Designing a minibinder for a GIY-YIG nuclease family protein

The target is a GIY-YIG nuclease family protein from a Betaproteobacteria bacterium.

Target sequence: MAHLSTRALAARARAAKRWYVYLILCRRGAIYTGIARNVAVRYAQHVAGTGARYTHANPPSCLLVKFACLNQSEASRMEAAIKRLAASDKRKLVDKTGATVRKLLFG

Starting binder: MNKKVEMFERFIKNASDEELLNFQQFFAKEMGFIADKGISASRIRQFIKVLKEFDEELYEEMAIGYVEKYPKIVLRNQ

Predicted starting complex, target first:
């Protein structure tokens, strides 16, 4: 196991607190949806080519948005619901709050 | 703003592609994952923007850590 600095350990402790669902804009305009405890670190994995098969083949252009979730189960439900949306509808989520998105998805 | 974060930001503005890759490798090592060495400079710069925007505390800690570990690289890019 690699040694971690105090700063890196603090960062990992912060990353363990919450689940998020997030949207990434990829090459050619596709939107990748995922969940993570630390979205910035997960995005870094996508950039590094070790995040997902899709984002390895279609590198990320930017992180569009993240939404805090109560737990992993809610994040998974939101992820699945968002993945069913057309690309244009996914783009409409970028400027909304998590509360608004939950209303739109689950009603 | 921390002086080392200011130094880091000047470094990023002036850094070569190889120096940006060095930062990406440093970040990956600190976070415990492996980074492909073929990642473009533009994607690394976009990642740094994402990091700062979405986790500023982690951004600052990594900036400070990088300056402390690679002071010569950082200083020549001021």
């Amino acid at each position: 196991m690699a040694h971690l600095s105090t700063r890196a350990l603090a960062a990992r402790a912060r990353a363990a607190k919450r689940w998020y669902v997030y949207l990434i804009l990829c090459r050619r305009g596709a939107i990748y949806t995922g969940i993570a405890r630390n979205v910035a670190v997960r995005y870094a994995q996508h950039v590094a080519g070790t995040g997902a098969r899709y984002t390895h083949a279609n590198p990320p252009s930017c992180l569009l948005v993240k939404f805090a979730c109560l737990n992993q189960s809610e994040a998974s439900r939101m992820e699945a619901a968002i993945k069913r949306l057309a690309a244009s509808d996914k783009r409409k989520l970028v400027d909304k709050t998590g509360a608004t998105v939950r209303k739109l998805l689950f009603g | 703003m921390n002086k080392k974060v200011e130094m880091f930001e000047r470094f990023i503005k002036n850094a070569s592609d190889e120096e940006l890759l060095n930062f990406q490798q440093f970040f990956a090592k600190e976070m415990g994952f492996i980074a492909d060495k073929g990642i473009s400079a533009s994607r690394i710069r976009q990642f740094i923007k994402v990091l700062k925007e979405f986790d500023e505390e982690l951004y600052e800690e990594m900036a400070i850590g990088y300056v402390e570990k690679y002071p010569k690289i950082v200083l020549r890019n001021q």

The structures and binding effects described here are model predictions, so experiments might show something different.

1. What comes of swapping leucine 58 to alanine in helix 4 of the starting binder, which has no reliable placement on the target? Result: The design ranks worse, and the starting binder remains the current lead. The variant is not reliably placed either, so contacts cannot explain the drop.

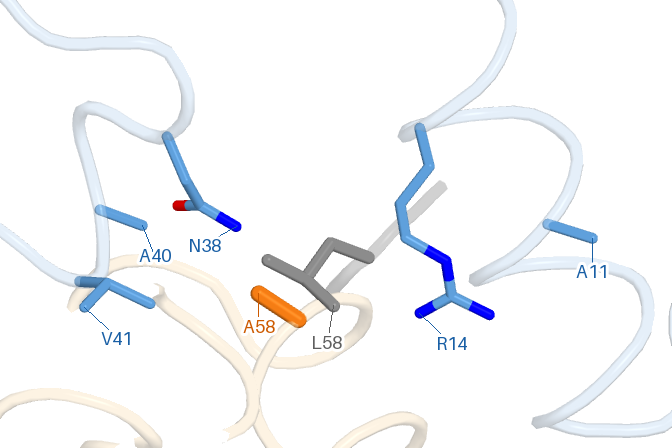
Leucine 58 to alanine with target Asn38, Ala40 and Val41, showing the old side chain in gray, the new in orange and target residues in blue. Throughout, dashed lines are the polar contacts of just the one model drawn; the description keeps to bonds found in a majority of the models.

2. With the binder's contacts still undefined, how does glutamate 68 to glutamine, also in helix 4, fare? Result: The swap is predicted to be about neutral and is not kept. Gln68 makes no lasting contact with the target, which may be why removing the charge matters little.

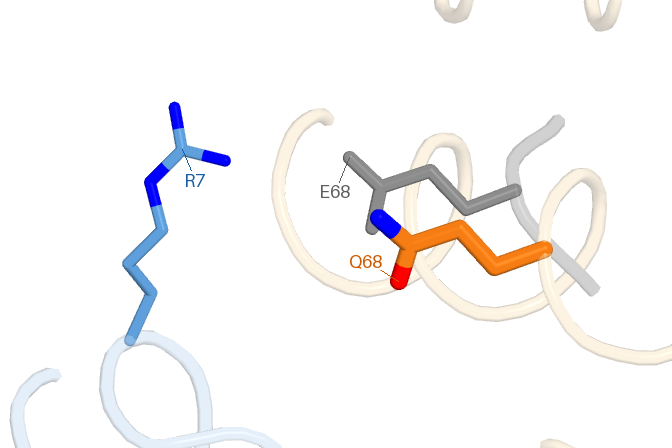
Glutamate 68 to glutamine, with target Arg7.

3. What about arginine 43 to tyrosine in helix 3, where the old contacts are likewise unknown? Result: This design ranks far better and becomes the current lead. Binder Tyr43 rests against target Pro59 and Pro60. Aromatic rings stack well on prolines, which probably gives the binder an anchor on this loop.

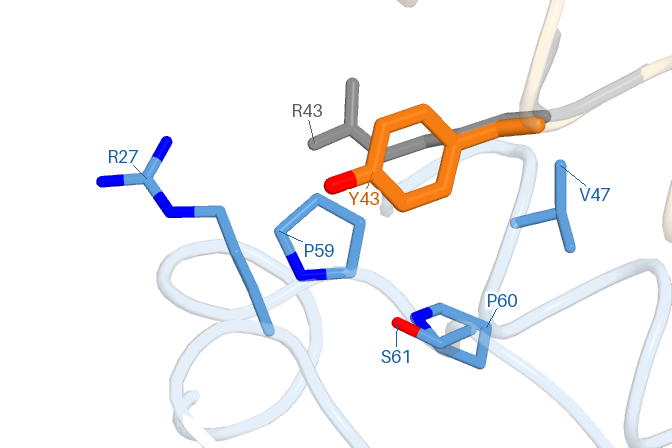
Arginine 43 to tyrosine, with target Arg27, Pro59 and Pro60.

4. Binder Gln46, in helix 3, touches target Ser61 and Cys62 and hydrogen-bonds to the Ser61 backbone. What follows from glutamine 46 to tryptophan? Result: The swap is predicted to be strongly deleterious. The binder's placement becomes uncertain, perhaps because the bulky ring cannot reproduce the fit of a slender amide against the target strand.

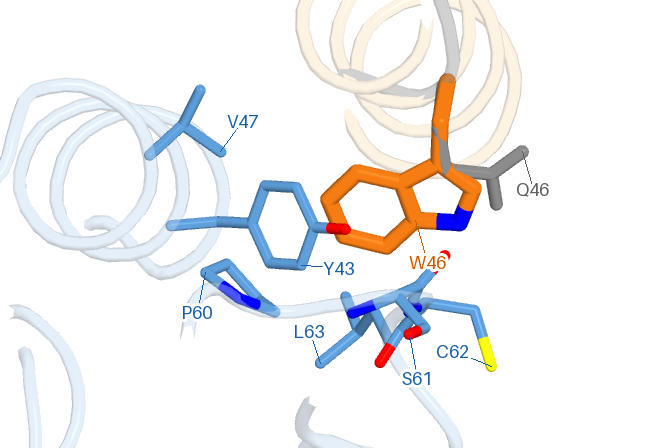
Glutamine 46 to tryptophan, overlaid on the earlier pose, with target Ser61 and Cys62.

5. In helix 4, binder Met62 lies against target Ala8. How does methionine 62 to isoleucine compare? Result: It ranks worse. Ile62 only grazes target Leu4, binder Met31 leaves target Ala8, and binder Glu68 loses its salt bridge to target Arg7. The branched side chain may fit less well than flexible methionine.

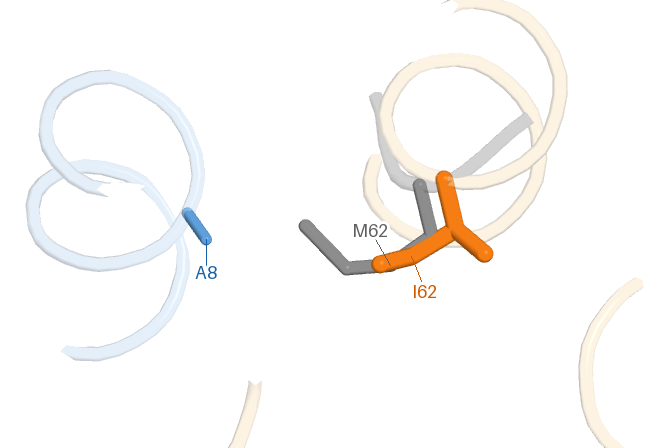
Methionine 62 to isoleucine, with target Ala8.

6. Ala35, in a binder loop, contacts target Ala48. What does alanine 35 to glutamine do? Result: The design ranks far worse. Gln35 still meets Ala48, but the binder shifts, possibly to make room for it. Binder Asp36, Asp55 and Glu61 gain contacts with target Thr50, Asn38 and Arg12, respectively, while binder Glu30, Met31 and Phe33 lose theirs with target Ser5, Ala8 and Val41.

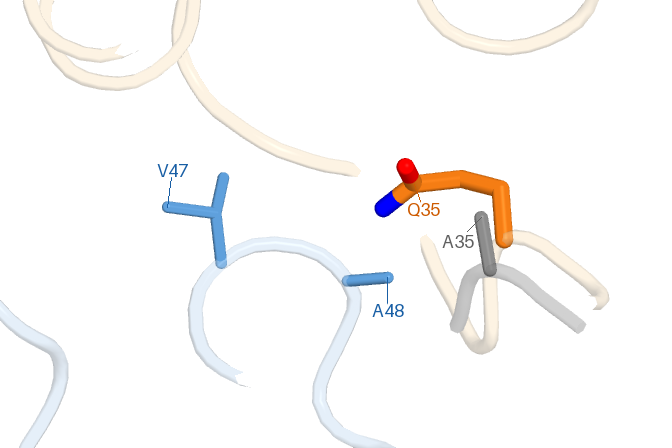
Alanine 35 to glutamine, with target Val47 and Ala48.

7. Binder Phe54, in helix 3, sits against target Leu63 and Lys66. What is the effect of phenylalanine 54 to glutamate? Result: The swap is predicted to be beneficial and joins Tyr43 in the current lead. Glu54 keeps the Leu63 contact and forms a salt bridge with Lys66, a charge pairing that likely explains the gain. Binder Asp55 also gains a hydrogen bond to target Asn38. Meanwhile, binder Met31 and Phe33 part from target Ala8 and Val41, and binder Gln46 loses its hydrogen bond to target Ser61.

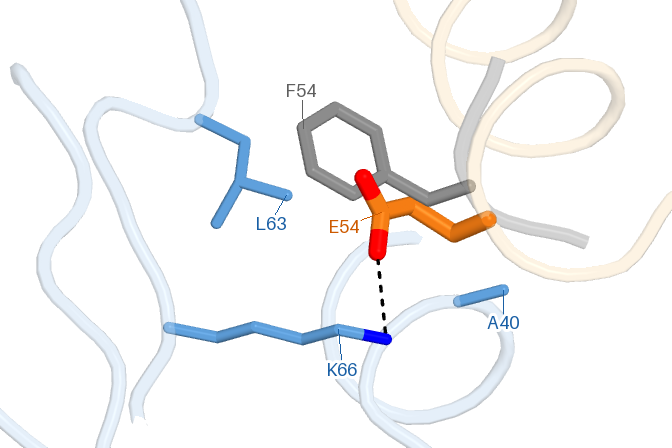
Phenylalanine 54 to glutamate, with target Leu63 and Lys66.

8. In the current lead, binder Leu58 just brushes target Val41. How does leucine 58 to tryptophan turn out? Result: It ranks far worse, with no dependable placement. The large ring may crowd the interface or disturb the binder's own packing.

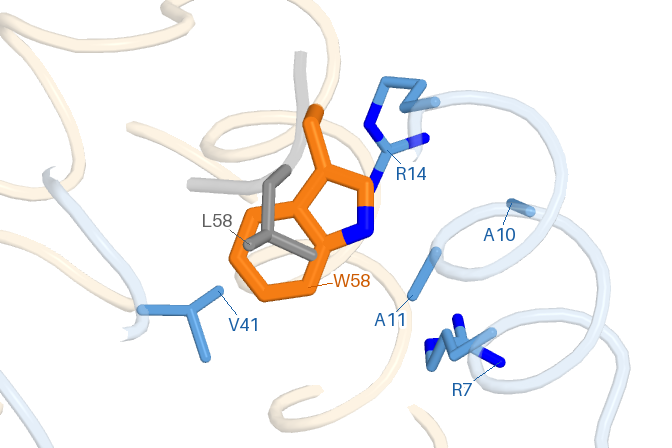
Leucine 58 to tryptophan, overlaid on the earlier pose, with target Ala11, Arg14 and Val41.

9. At that same light contact with target Val41, what about leucine 58 to lysine? Result: The prediction is strongly deleterious, and the binding arrangement is unresolved. Since alanine, tryptophan and lysine all lose ground, the position seems to need a medium-sized hydrophobic side chain.

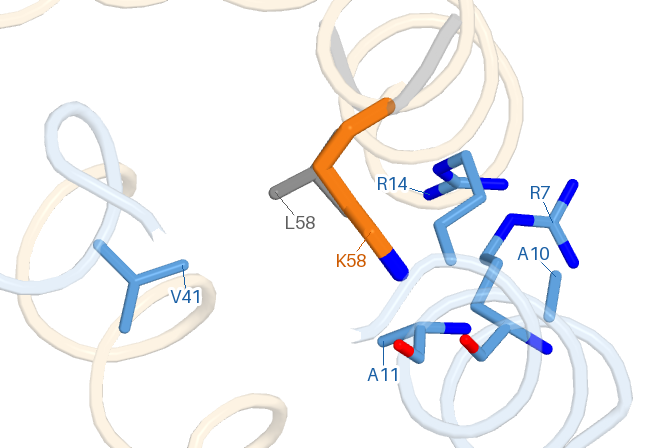
Leucine 58 to lysine, overlaid on the earlier pose, with target Arg7, Arg14 and Val41.

10. Binder Tyr43 now touches target Arg27, Pro59 and Pro60. What happens with tyrosine 43 to glutamine? Result: The design ranks far worse and has no clear position on the target. An amide probably cannot replace the broad ring face that covers the prolines.

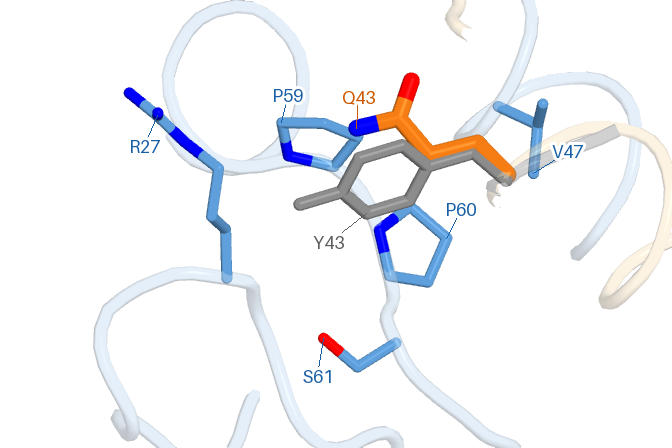
Tyrosine 43 to glutamine, overlaid on the earlier pose, with target Arg27, Pro59 and Pro60.

11. Binder Met62 has no persistent target contact in the current lead. Where does methionine 62 to aspartate rank? Result: It ranks far worse, and the binder cannot be placed reliably. Target contacts do not explain this, though a short, charged side chain might destabilize helix 4.

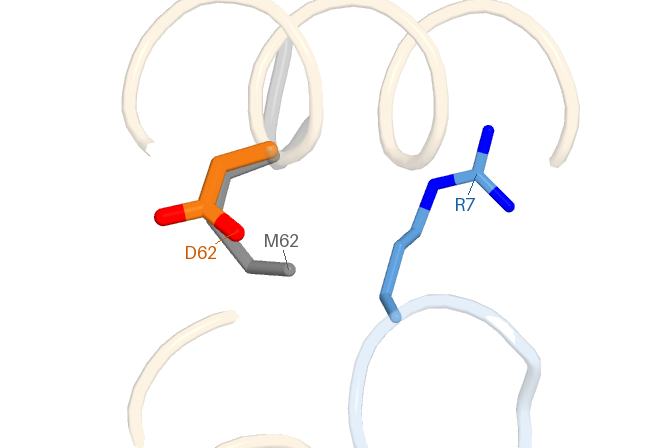
Methionine 62 to aspartate, overlaid on the earlier pose, with target Arg7.

12. From helix 3, binder Phe47 presses against Tyr43, Ala44 and Val47 of a target helix. How does phenylalanine 47 to leucine fare? Result: A strongly deleterious effect is predicted, with no trustworthy binding geometry. Leucine is also hydrophobic, so the ring's size and flat shape are probably what this patch needs.

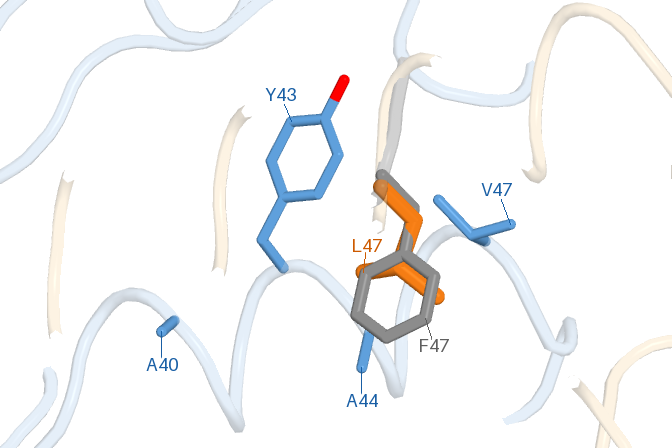
Phenylalanine 47 to leucine, overlaid on the earlier pose, with target Tyr43, Ala44 and Val47.

13. Binder Gln46 now rests on target Cys62. What comes of glutamine 46 to leucine? Result: This design ranks far worse. Leu46 touches target Ser61 instead, and a branched, nonpolar side chain may be a poor match for the strand's polar backbone.

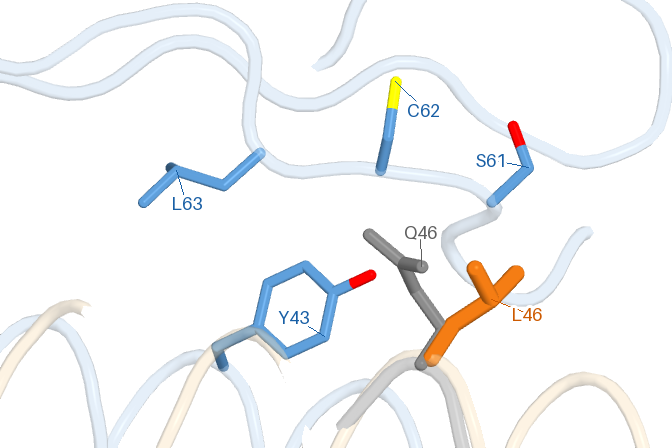
Glutamine 46 to leucine, with target Ser61 and Cys62.

14. Starting from the same contact with target Cys62, what does glutamine 46 to histidine do? Result: It too ranks far worse, although His46 touches target Tyr43 and Cys62 and hydrogen-bonds to the target Ser61 backbone. These contacts do not account for the drop. Glutamine may offer a mix of flexibility and polarity that tryptophan, leucine and histidine all lack.

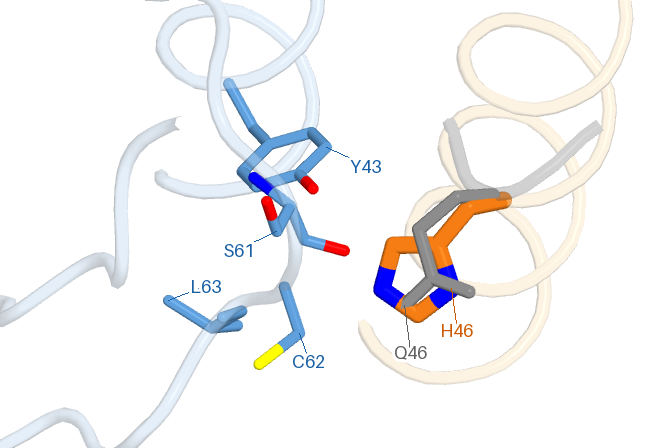
Glutamine 46 to histidine, with target Tyr43, Ser61 and Cys62.

15. What about methionine 62 to lysine, at the helix 4 position that lacks a stable target contact? Result: The swap is predicted to be strongly deleterious and leaves the placement in doubt. With isoleucine and aspartate also ranking lower, a flexible, uncharged side chain seems preferred, perhaps for the binder's own fold.

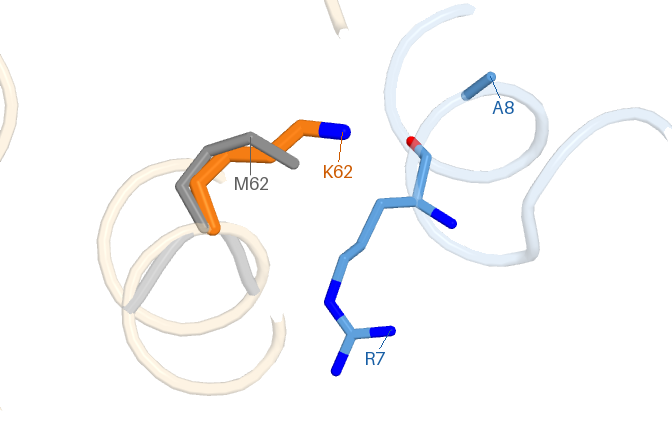
Methionine 62 to lysine, overlaid on the earlier pose, with target Arg7 and Ala8.

16. Phe33, in a binder loop, covers target Ala44, Gln45 and Ala48. How does phenylalanine 33 to isoleucine compare? Result: The design ranks far worse, and no convincing arrangement emerges. Alanines leave a shallow helix surface, which a flat ring likely covers better than a shorter, branched side chain.

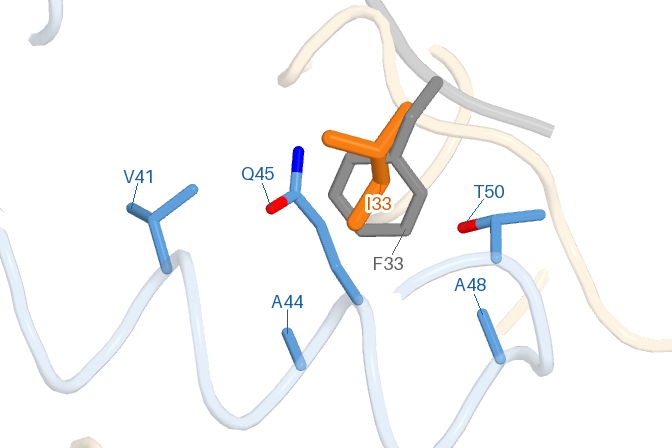
Phenylalanine 33 to isoleucine, overlaid on the earlier pose, with target Ala44, Gln45 and Ala48.

17. Binder Phe27, in helix 2, meets target Ala44. What follows from phenylalanine 27 to histidine? Result: This is predicted to be strongly deleterious, with the binder's position left uncertain. A smaller, more polar ring probably suits the alanine methyl group less well.

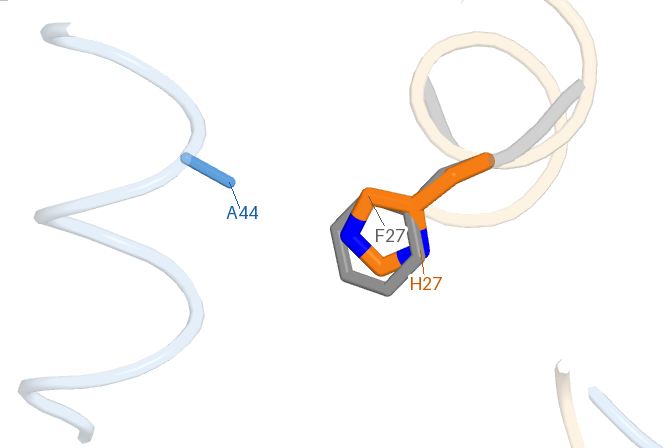
Phenylalanine 27 to histidine, overlaid on the earlier pose, with target Ala44.

18. Binder Tyr43 lies against target Arg27, Pro59 and Pro60. With binder Glu54 present, what is the effect of tyrosine 43 to arginine, the starting residue? Result: The design ranks far worse and loses its defined placement. Like glutamine, arginine lacks the ring that appears to anchor the binder here, and target Arg27 may also repel it.

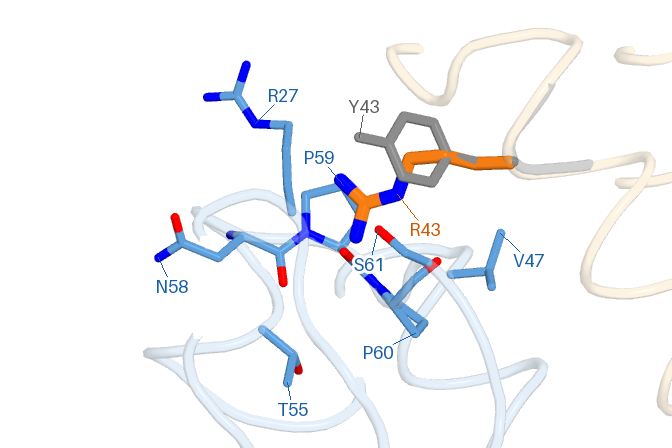
Tyrosine 43 to arginine, overlaid on the earlier pose, with target Arg27, Pro59 and Pro60.

The best design overall carries arginine 43 to tyrosine and phenylalanine 54 to glutamate. It ranks far better than the start, and its interface is predicted with confidence.

Final binder: MNKKVEMFERFIKNASDEELLNFQQFFAKEMGFIADKGISASYIRQFIKVLKEEDEELYEEMAIGYVEKYPKIVLRNQ

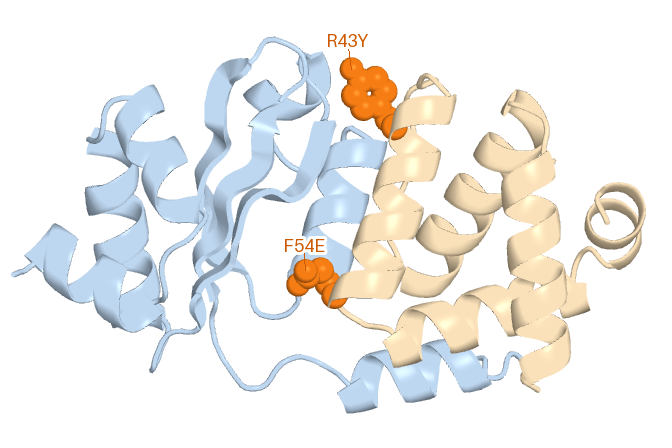
The final complex, with the target in pale blue, the binder in pale orange and the side chains that differ from the start as orange spheres.

Against this target, the predictions favor tyrosine at binder position 43, over target Pro59 and Pro60, and glutamate at binder position 54, opposite target Lys66. They favor phenylalanines at binder positions 27, 33 and 47, around target Ala44, and glutamine at binder position 46, beside target Cys62. Binder Asp36, Lys37, Ile39, Val50 and Asp55 complete the modelled interface, although no swap tests them.

The predictions also favor keeping the binder's small Ala35 and its hydrophobic Leu58 and Met62, even though the latter two have little target contact. They argue against trading the rings at binder positions 27, 33, 43 and 47 for nonaromatic or more polar groups, adding bulk at 35 or 58, and placing charge at 58 or 62.